# Side-chain replacements in a minibinder against a Paenibacillus DUF4183 protein

The target is a DUF4183 domain-containing protein from Paenibacillus.

Target sequence: MPIPLPIPVPIPPGPGARSVTVVLNGGPRYPFVTQAYRVPFRPGLTVAEALAFTGAVRFGPSGNIVSVGGVFVGGNQVPYALRLNGRTVPLSLLYAPLQPGDTVEIQLF

Starting binder sequence: SDREALNAALRALLRPLIEIAREARRARDRGVRERRIRDAEEALRFLIERGYDLRPLAREREELMRALEEAARR

Here is the predicted structure of the unmutated complex.
């Protein structure tokens, strides 16, 4: 029997599959950040809104991410990557709409 | 409606991309300008690859393409 990981299994699509997954991945340096969230889907839901729904991602006045799980990020602080369904994408996609079953990940380094 | 919510979200994404392209035109550093253009182009490609219908957003898409062309010509 596999031991449950801190990152949950993706939710399969279907008539009731109206959610996206947000993964905060603290890596080896910030294991206390690592957690997964199931976020209710609605048409027009954006990456930034899904991240905000976790309660663990803070945004600055310009819409940039300023902290993840209490860890300050960006600039000369902790570097991070935004991923959509496993692919690293530009941060401008924070405003991209999502689809049911999508996975959004923030990877801290 | 669902369609209107999606179109509003797509428009809300395209507006910052247009501003990124306009700021890229003003950037003195060529590397900064080129990265900003590339990021905006990659974001647009992502939307197209995901199959989003951008026809209701043709004005915003054209404005973005124009801003990117102007930034690239500098």
């Amino acid at each position: 029997m596999p031991i449950p990981l801190p990152i949950p299994v993706p939710i399969p699509p279907g008539p009731g599959a109206r959610s996206v997954t947000v993964v905060l991945n603290g890596g080896p340096r910030y294991p206390f950040v690592t957690q997964a969230y199931r976020v209710p889907f609605r048409p027009g839901l954006t990456v930034a809104e899904a991240l905000a729904f976790t309660g663990a991602v803070r945004f600055g006045p310009s819409g940039n991410i300023v902290s993840v799980g209490g860890v300050f990020v960006g600039g000369n602080q902790v570097p991070y990557a935004l991923r959509l369904n496993g692919r690293t994408v530009p941060l401008s996609l924070l405003y991209a709409p999502l689809q049911p079953g999508d996975t959004v990940e923030i990877q801290l380094f | 409606s669902d369609r209107e919510a999606l179109n509003a979200a797509l428009r809300a994404l395209l507006r910052p991309l247009i501003e990124i392209a306009r700021e890229a035109r003003r950037a003195r550093d060529r590397g900064v300008r080129e990265r900003r253009i590339r990021d905006a182009e990659e974001a647009l490609r992502f939307l197209i690859e995901r199959g989003y219908d951008l026809r209701p957003l043709a004005r915003e898409r054209e404005e973005l393409m124009r801003a990117l062309e102007e930034a690239a010509r500098r």

Every structure and every verdict on binding here comes from computation, not measurement.

## L10Y

Under L10Y, the predicted affinity of the binder falls. Leu10, in the binder's first helix, packs against the target's Pro97. With tyrosine there, the complex cannot be modelled reliably. The larger, more rigid side chain may not fit the space that leucine fills.

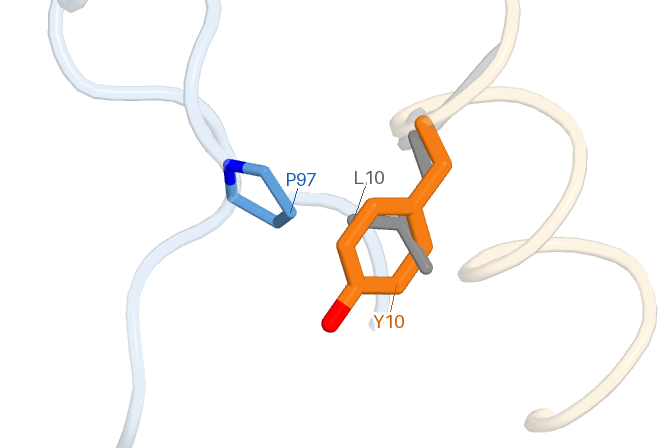
L10Y beside the target's Pro97, with the old side chain in gray, the new one in orange and target residues in blue. Dashes in these pictures mark polar contacts in a single prediction; the discussion ignores those that don't recur across predictions.

## R50H

Mutant R50H shows a large loss in predicted affinity. Arg50, in the binder's second helix, forms a salt bridge with the target's Asp102, packs against its Gln99, and hydrogen-bonds to Gln99 through both backbone and side chain. The mutant has no dependable binding geometry. Histidine, shorter and mostly uncharged, probably cannot sustain this network.

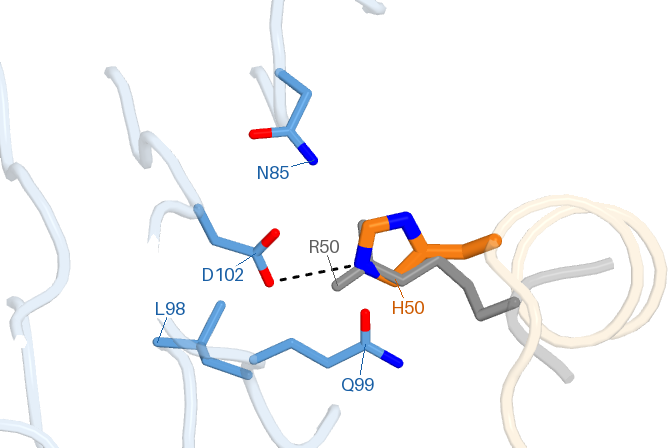
R50H with the target's Asn85, Leu98, Gln99 and Asp102.

## A43S

Relative to the working design, A43S is predicted to be a better binder. Ala43, in the second helix, rests on the target's Leu93. Serine keeps that contact and adds a hydrogen bond to the target's Ser92, a likely source of the gain at little cost in bulk. A43S is carried forward.

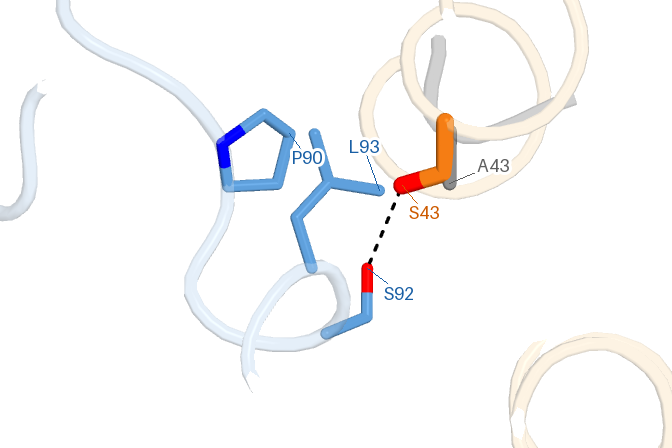
A43S with the target's Pro90, Ser92 and Leu93.

## L17V

The modelled interface after L17V is less stable. Leucine and valine at this first-helix position both only graze the target's Ser92, but the binder's Arg50 loses its backbone hydrogen bond to Gln99. The effect may be indirect, since valine branches at the β-carbon and could alter how the binder's helices pack.

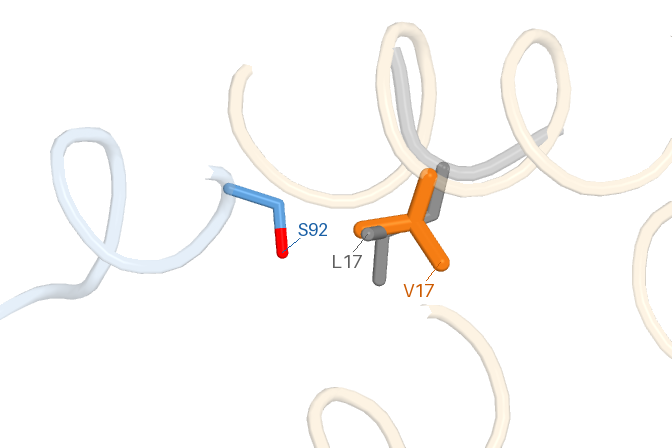
L17V near the target's Ser92.

## L13V

L13V leaves predicted binding about as it is. Leu13, in the first helix, packs against the target's Leu93, Tyr95 and Ala96, and the smaller valine still reaches all three. The working design keeps leucine.

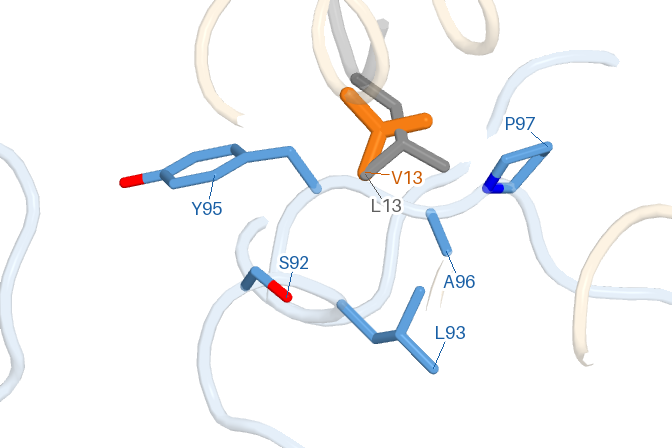
L13V with the target's Leu93, Tyr95 and Ala96.

## Y52D

Under Y52D, the computed affinity hardly moves. Tyr52, in a binder loop, packs against the target's Pro97 and Gln99 and hydrogen-bonds to the Pro97 backbone. Aspartate only brushes Gln99. However, the binder's Arg50 trades its hydrogen bonds to Gln99 for one to the Pro97 backbone, and its Ala5 gains contact with the target's Pro43. This rearrangement may offset the loss. Tyr52 stays.

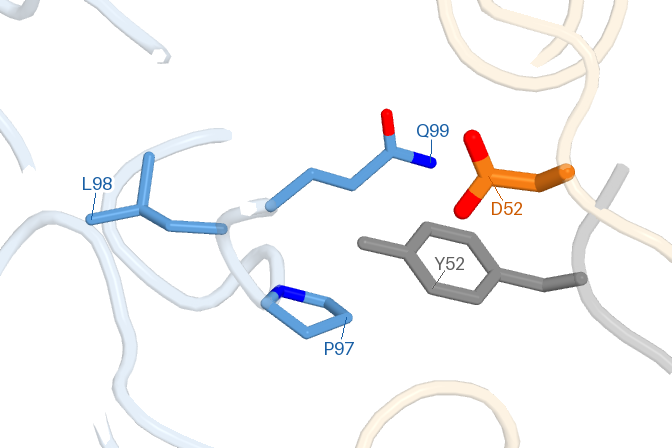
Y52D with the target's Pro97, Leu98 and Gln99.

## F46Y

Mutant F46Y shows a gain in predicted affinity. Phe46, in the second helix, lies against the target's Leu84 and Leu93, and tyrosine keeps both contacts. The ring still suits this hydrophobic patch, but no new contact accounts for the benefit of the hydroxyl. The working design becomes A43S+F46Y.

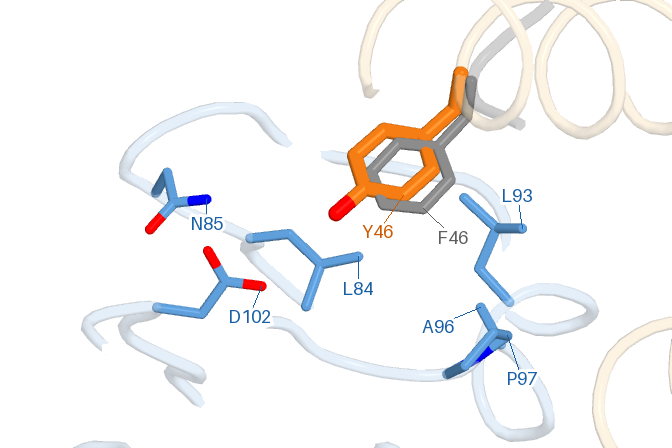
F46Y with the target's Leu84, Asn85, Leu93 and Asp102.

## R25K

Compared with the working design, R25K is predicted to be an equivalent binder. Neither side chain makes lasting contact with the target from this first-helix position, and the positive charge is conserved. Elsewhere, the binder's Arg45 no longer sits near the like-charged Arg87 of the target, with no evident benefit. Arg25 is retained.

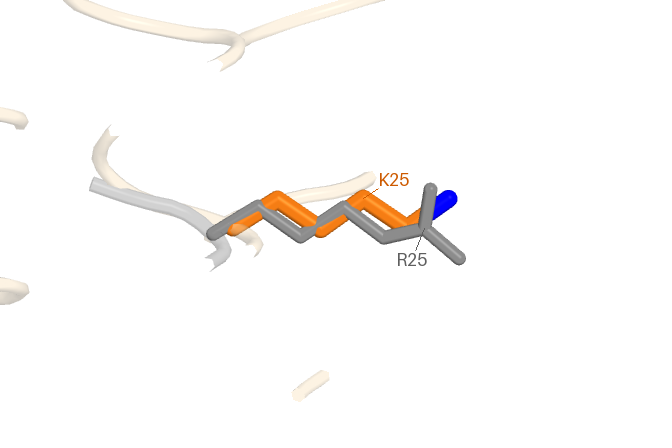
R25K, with no target residue close enough to be drawn.

## L10N

The interface after L10N is predicted to be far less stable. Leucine's packing on the target's Pro97 gives way to a complex with no reliable geometry. Asparagine is polar and a poor partner for a proline ring. Together with L10Y, this suggests that the site needs both hydrophobicity and a leucine-like shape.

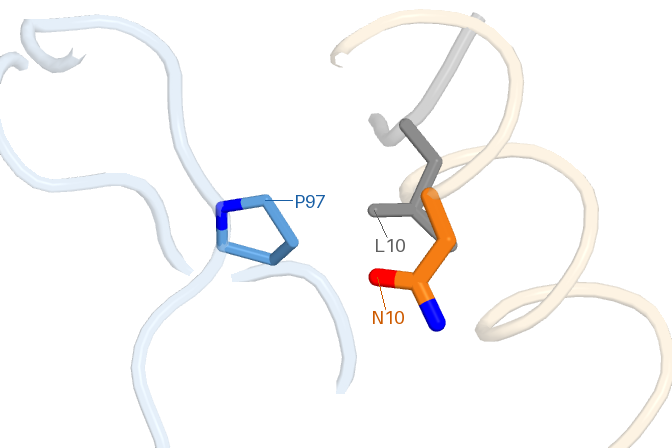
L10N beside the target's Pro97.

## S43D

S43D greatly weakens predicted binding. Like serine, aspartate hydrogen-bonds to the target's Ser92 and packs on Leu93, and the binder's Arg45 again ends up clear of the target's Arg87. These contacts do not explain the loss. One possible cause is the cost of stripping water from a carboxylate pressed against a leucine.

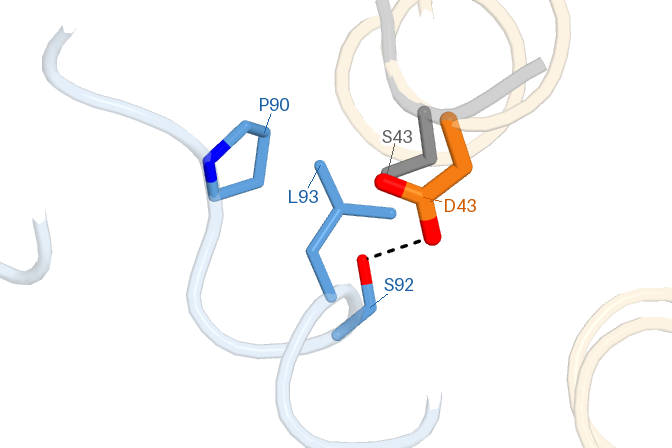
S43D with the target's Pro90, Ser92 and Leu93.

## Y52M

Under Y52M, the expected affinity moves downward. Methionine preserves the loop's packing on the target's Pro97 and Gln99 but loses tyrosine's hydrogen bond to the Pro97 backbone. Arg50 does not take over that bond as it did in Y52D, which may be why this replacement is costly.

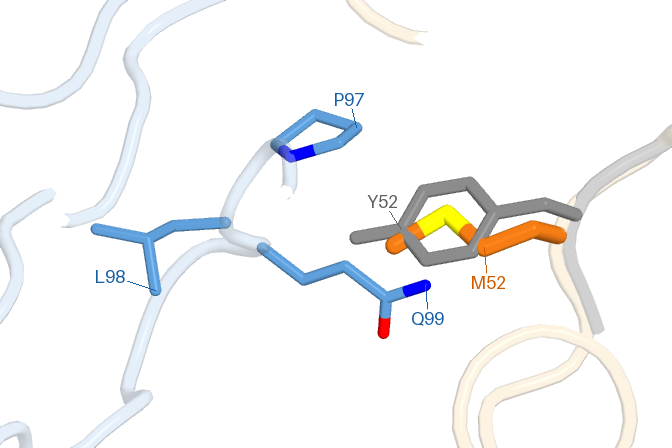
Y52M with the target's Pro97, Leu98 and Gln99.

## L17I

Mutant L17I shows a loss in computed affinity. Isoleucine, like leucine, makes only glancing contact with the target's Ser92, so the contacts offer no explanation. It matches leucine in size but shares valine's β-branch, which suggests that shape matters at this helical position.

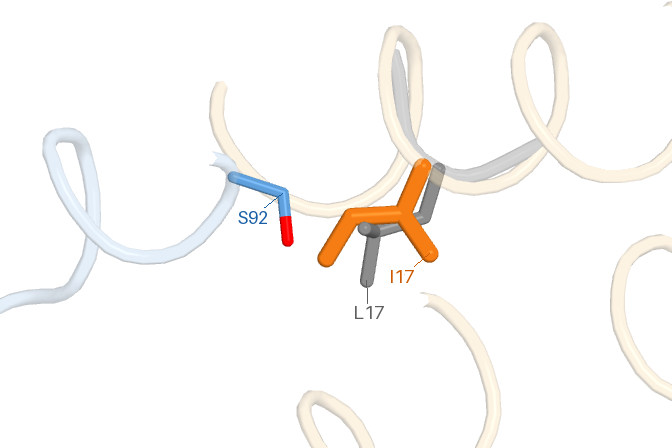
L17I near the target's Ser92.

## L13V in the A43S+F46Y background

Relative to the working design, which now includes Tyr46, L13V gives a better predicted binder. Valine keeps leucine's contacts with the target's Tyr95 and Ala96 but gives up Leu93, and the binder's Arg45 is no longer close to the target's Arg87. That separation brought no gain in R25K, so it is a doubtful explanation.

The same replacement was neutral beside Phe46. Since Leu13 and Tyr46 both touch the target's Leu93, a smaller residue at 13 may leave tyrosine more room. The working design becomes L13V+A43S+F46Y.

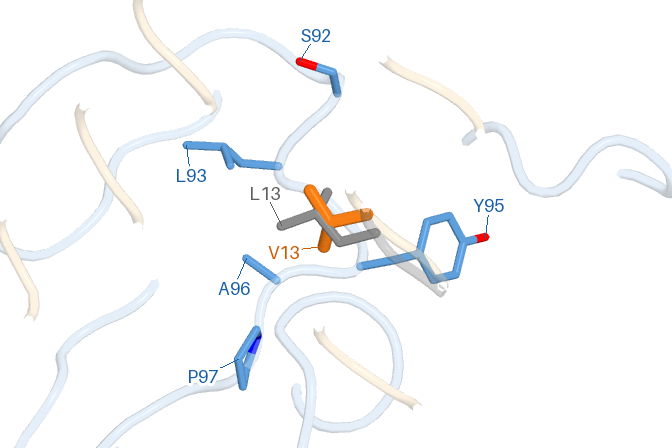
L13V with the target's Leu93, Tyr95, Ala96 and Pro97.

## Y52F

The modelled interface after Y52F is less stable. Phenylalanine still packs on the target's Pro97 and Gln99, but it lacks the hydroxyl that bonds to the Pro97 backbone. Because only that group is removed, this mutant supports the inference from Y52M that packing alone cannot replace the hydrogen bond.

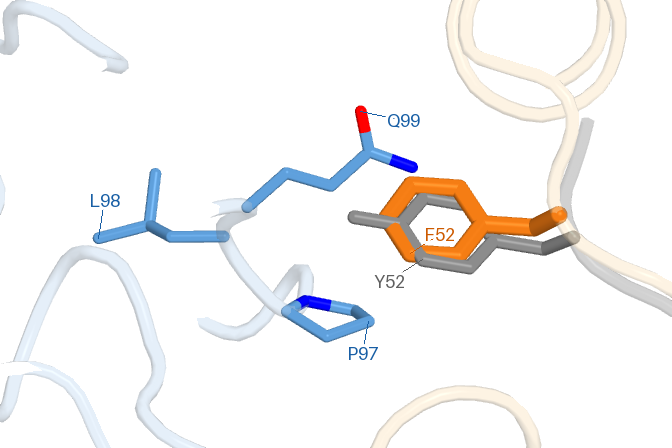
Y52F with the target's Pro97, Leu98 and Gln99.

## R50N

R50N weakens predicted binding. Of arginine's contacts, asparagine keeps only the backbone hydrogen bond to the target's Gln99, and the salt bridge with Asp102 disappears.

The change spreads along the second helix. The binder's Tyr46 gains a hydrogen bond to the target's Asn85 and packs on Arg87 and Val89, while Glu42 loses its salt bridge with Arg87 and Ser43 its hydrogen bond to Ser92. As with histidine, arginine's reach and charge appear hard to replace.

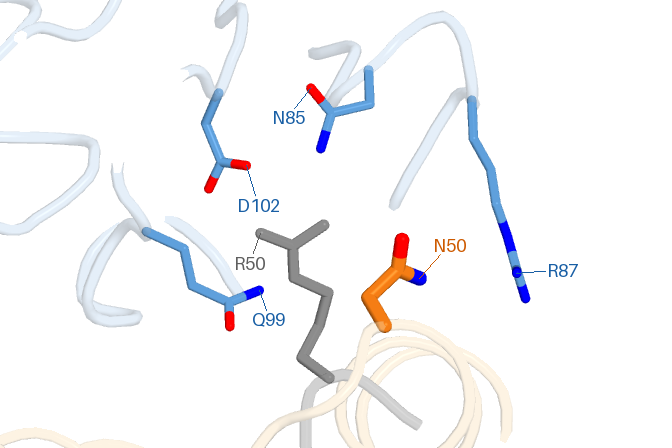
R50N with the target's Asn85, Arg87, Gln99 and Asp102.

## E42I

Under E42I, the predicted affinity is essentially unchanged. Glu42, in the second helix, packs on the target's Pro90 and forms a salt bridge with Arg87. Isoleucine keeps only the packing. Either the salt bridge contributes little or a more hydrophobic contact compensates for it. The working design keeps glutamate.

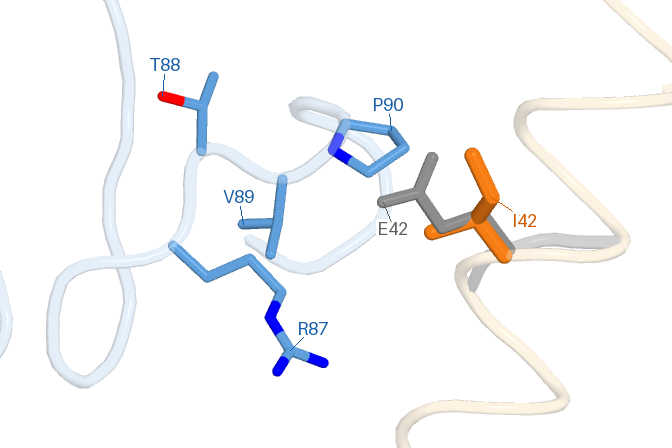
E42I with the target's Arg87, Val89 and Pro90.

## D2P

Mutant D2P shows no appreciable change in computed affinity. Aspartate and proline both pack against the target's Pro43. Position 2 lies at the start of the first helix, where proline is usually tolerated because its missing backbone NH is not needed for helical hydrogen bonding. Asp2 stays.

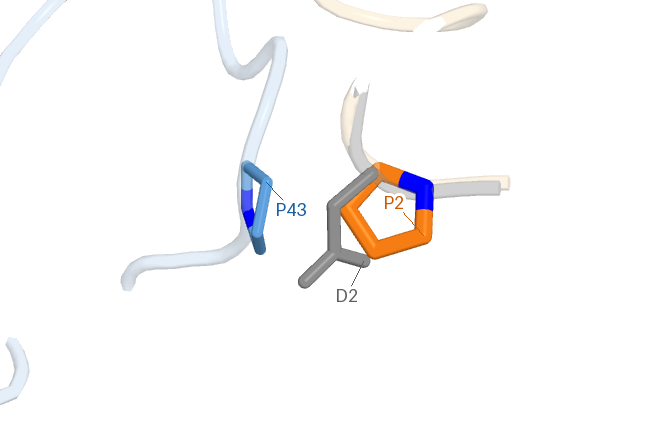
D2P beside the target's Pro43.

## P16V

Compared with the working design, P16V is predicted to bind better. Pro16, in the first helix, touched the target's Tyr95 in the starting design but no longer does so consistently. Valine packs against that residue. It also supplies the backbone NH that proline lacks, so the gain may reflect both packing and a more regular helix. P16V is carried forward.

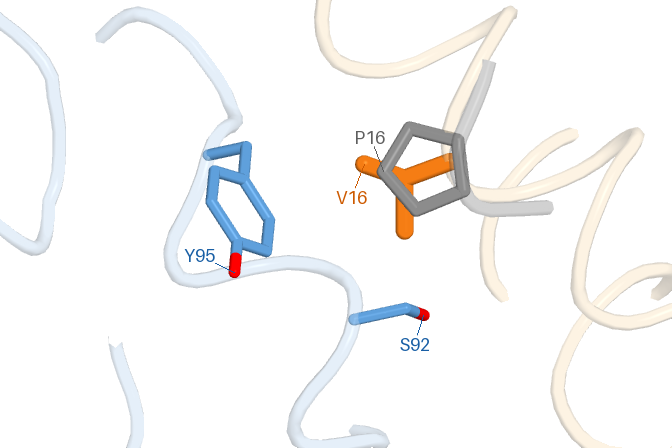
P16V with the target's Ser92 and Tyr95.

## S43Y

The interface after S43Y is predicted to be much less stable. Serine fits against the target's Leu93 while bonding to Ser92, but tyrosine yields no trustworthy model of the complex. Its ring is probably too large for a site that accepts alanine and serine.

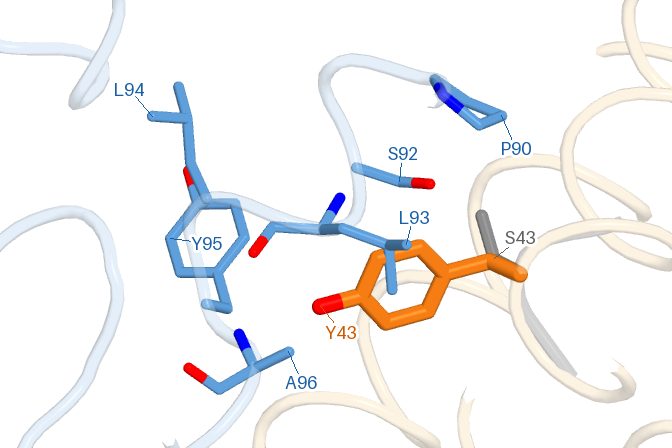
S43Y laid onto the earlier design's pose, with the target's Pro90, Ser92, Leu93 and Tyr95.

## The resulting design

The best design overall is L13V+P16V+A43S+F46Y. It is predicted to bind far better than the starting design, and its interface is modelled with confidence.

Final binder sequence: SDREALNAALRAVLRVLIEIAREARRARDRGVRERRIRDAEESLRYLIERGYDLRPLAREREELMRALEEAARR

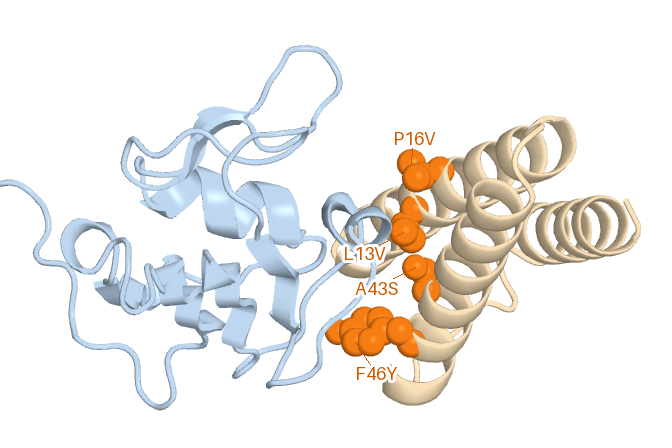
The whole final complex, with the target in pale blue, the binder in pale orange and the side chains that differ from the start as orange spheres.

## What this target wants from a binder

Along the binder's first helix, the predictions favor aliphatic side chains: leucine at 10 against the target's Pro97, and valines at 13 and 16 against its Tyr95. The advantage of Val13 appears only once Tyr46 is present. Position 17 does better with leucine than with valine or isoleucine, despite its marginal contact.

In the second helix, they favor a small, uncharged hydrogen-bonding residue at 43, with serine pairing with the target's Ser92, and tyrosine at 46 over the target's Leu84 and Leu93. Position 50 calls for arginine, which engages both Gln99 and Asp102 of the target. In the following loop, Tyr52 combines packing with a hydrogen bond to the target's Pro97 backbone. Aspartate there is about equivalent in the one background tested, where Arg50 supplies that bond.

Binder positions 2, 25 and 42 tolerate the single replacement tried at each. The predictions argue against a bulky or polar residue at 10, bulk or negative charge at 43, a shorter neutral residue at 50, and a purely hydrophobic one at 52.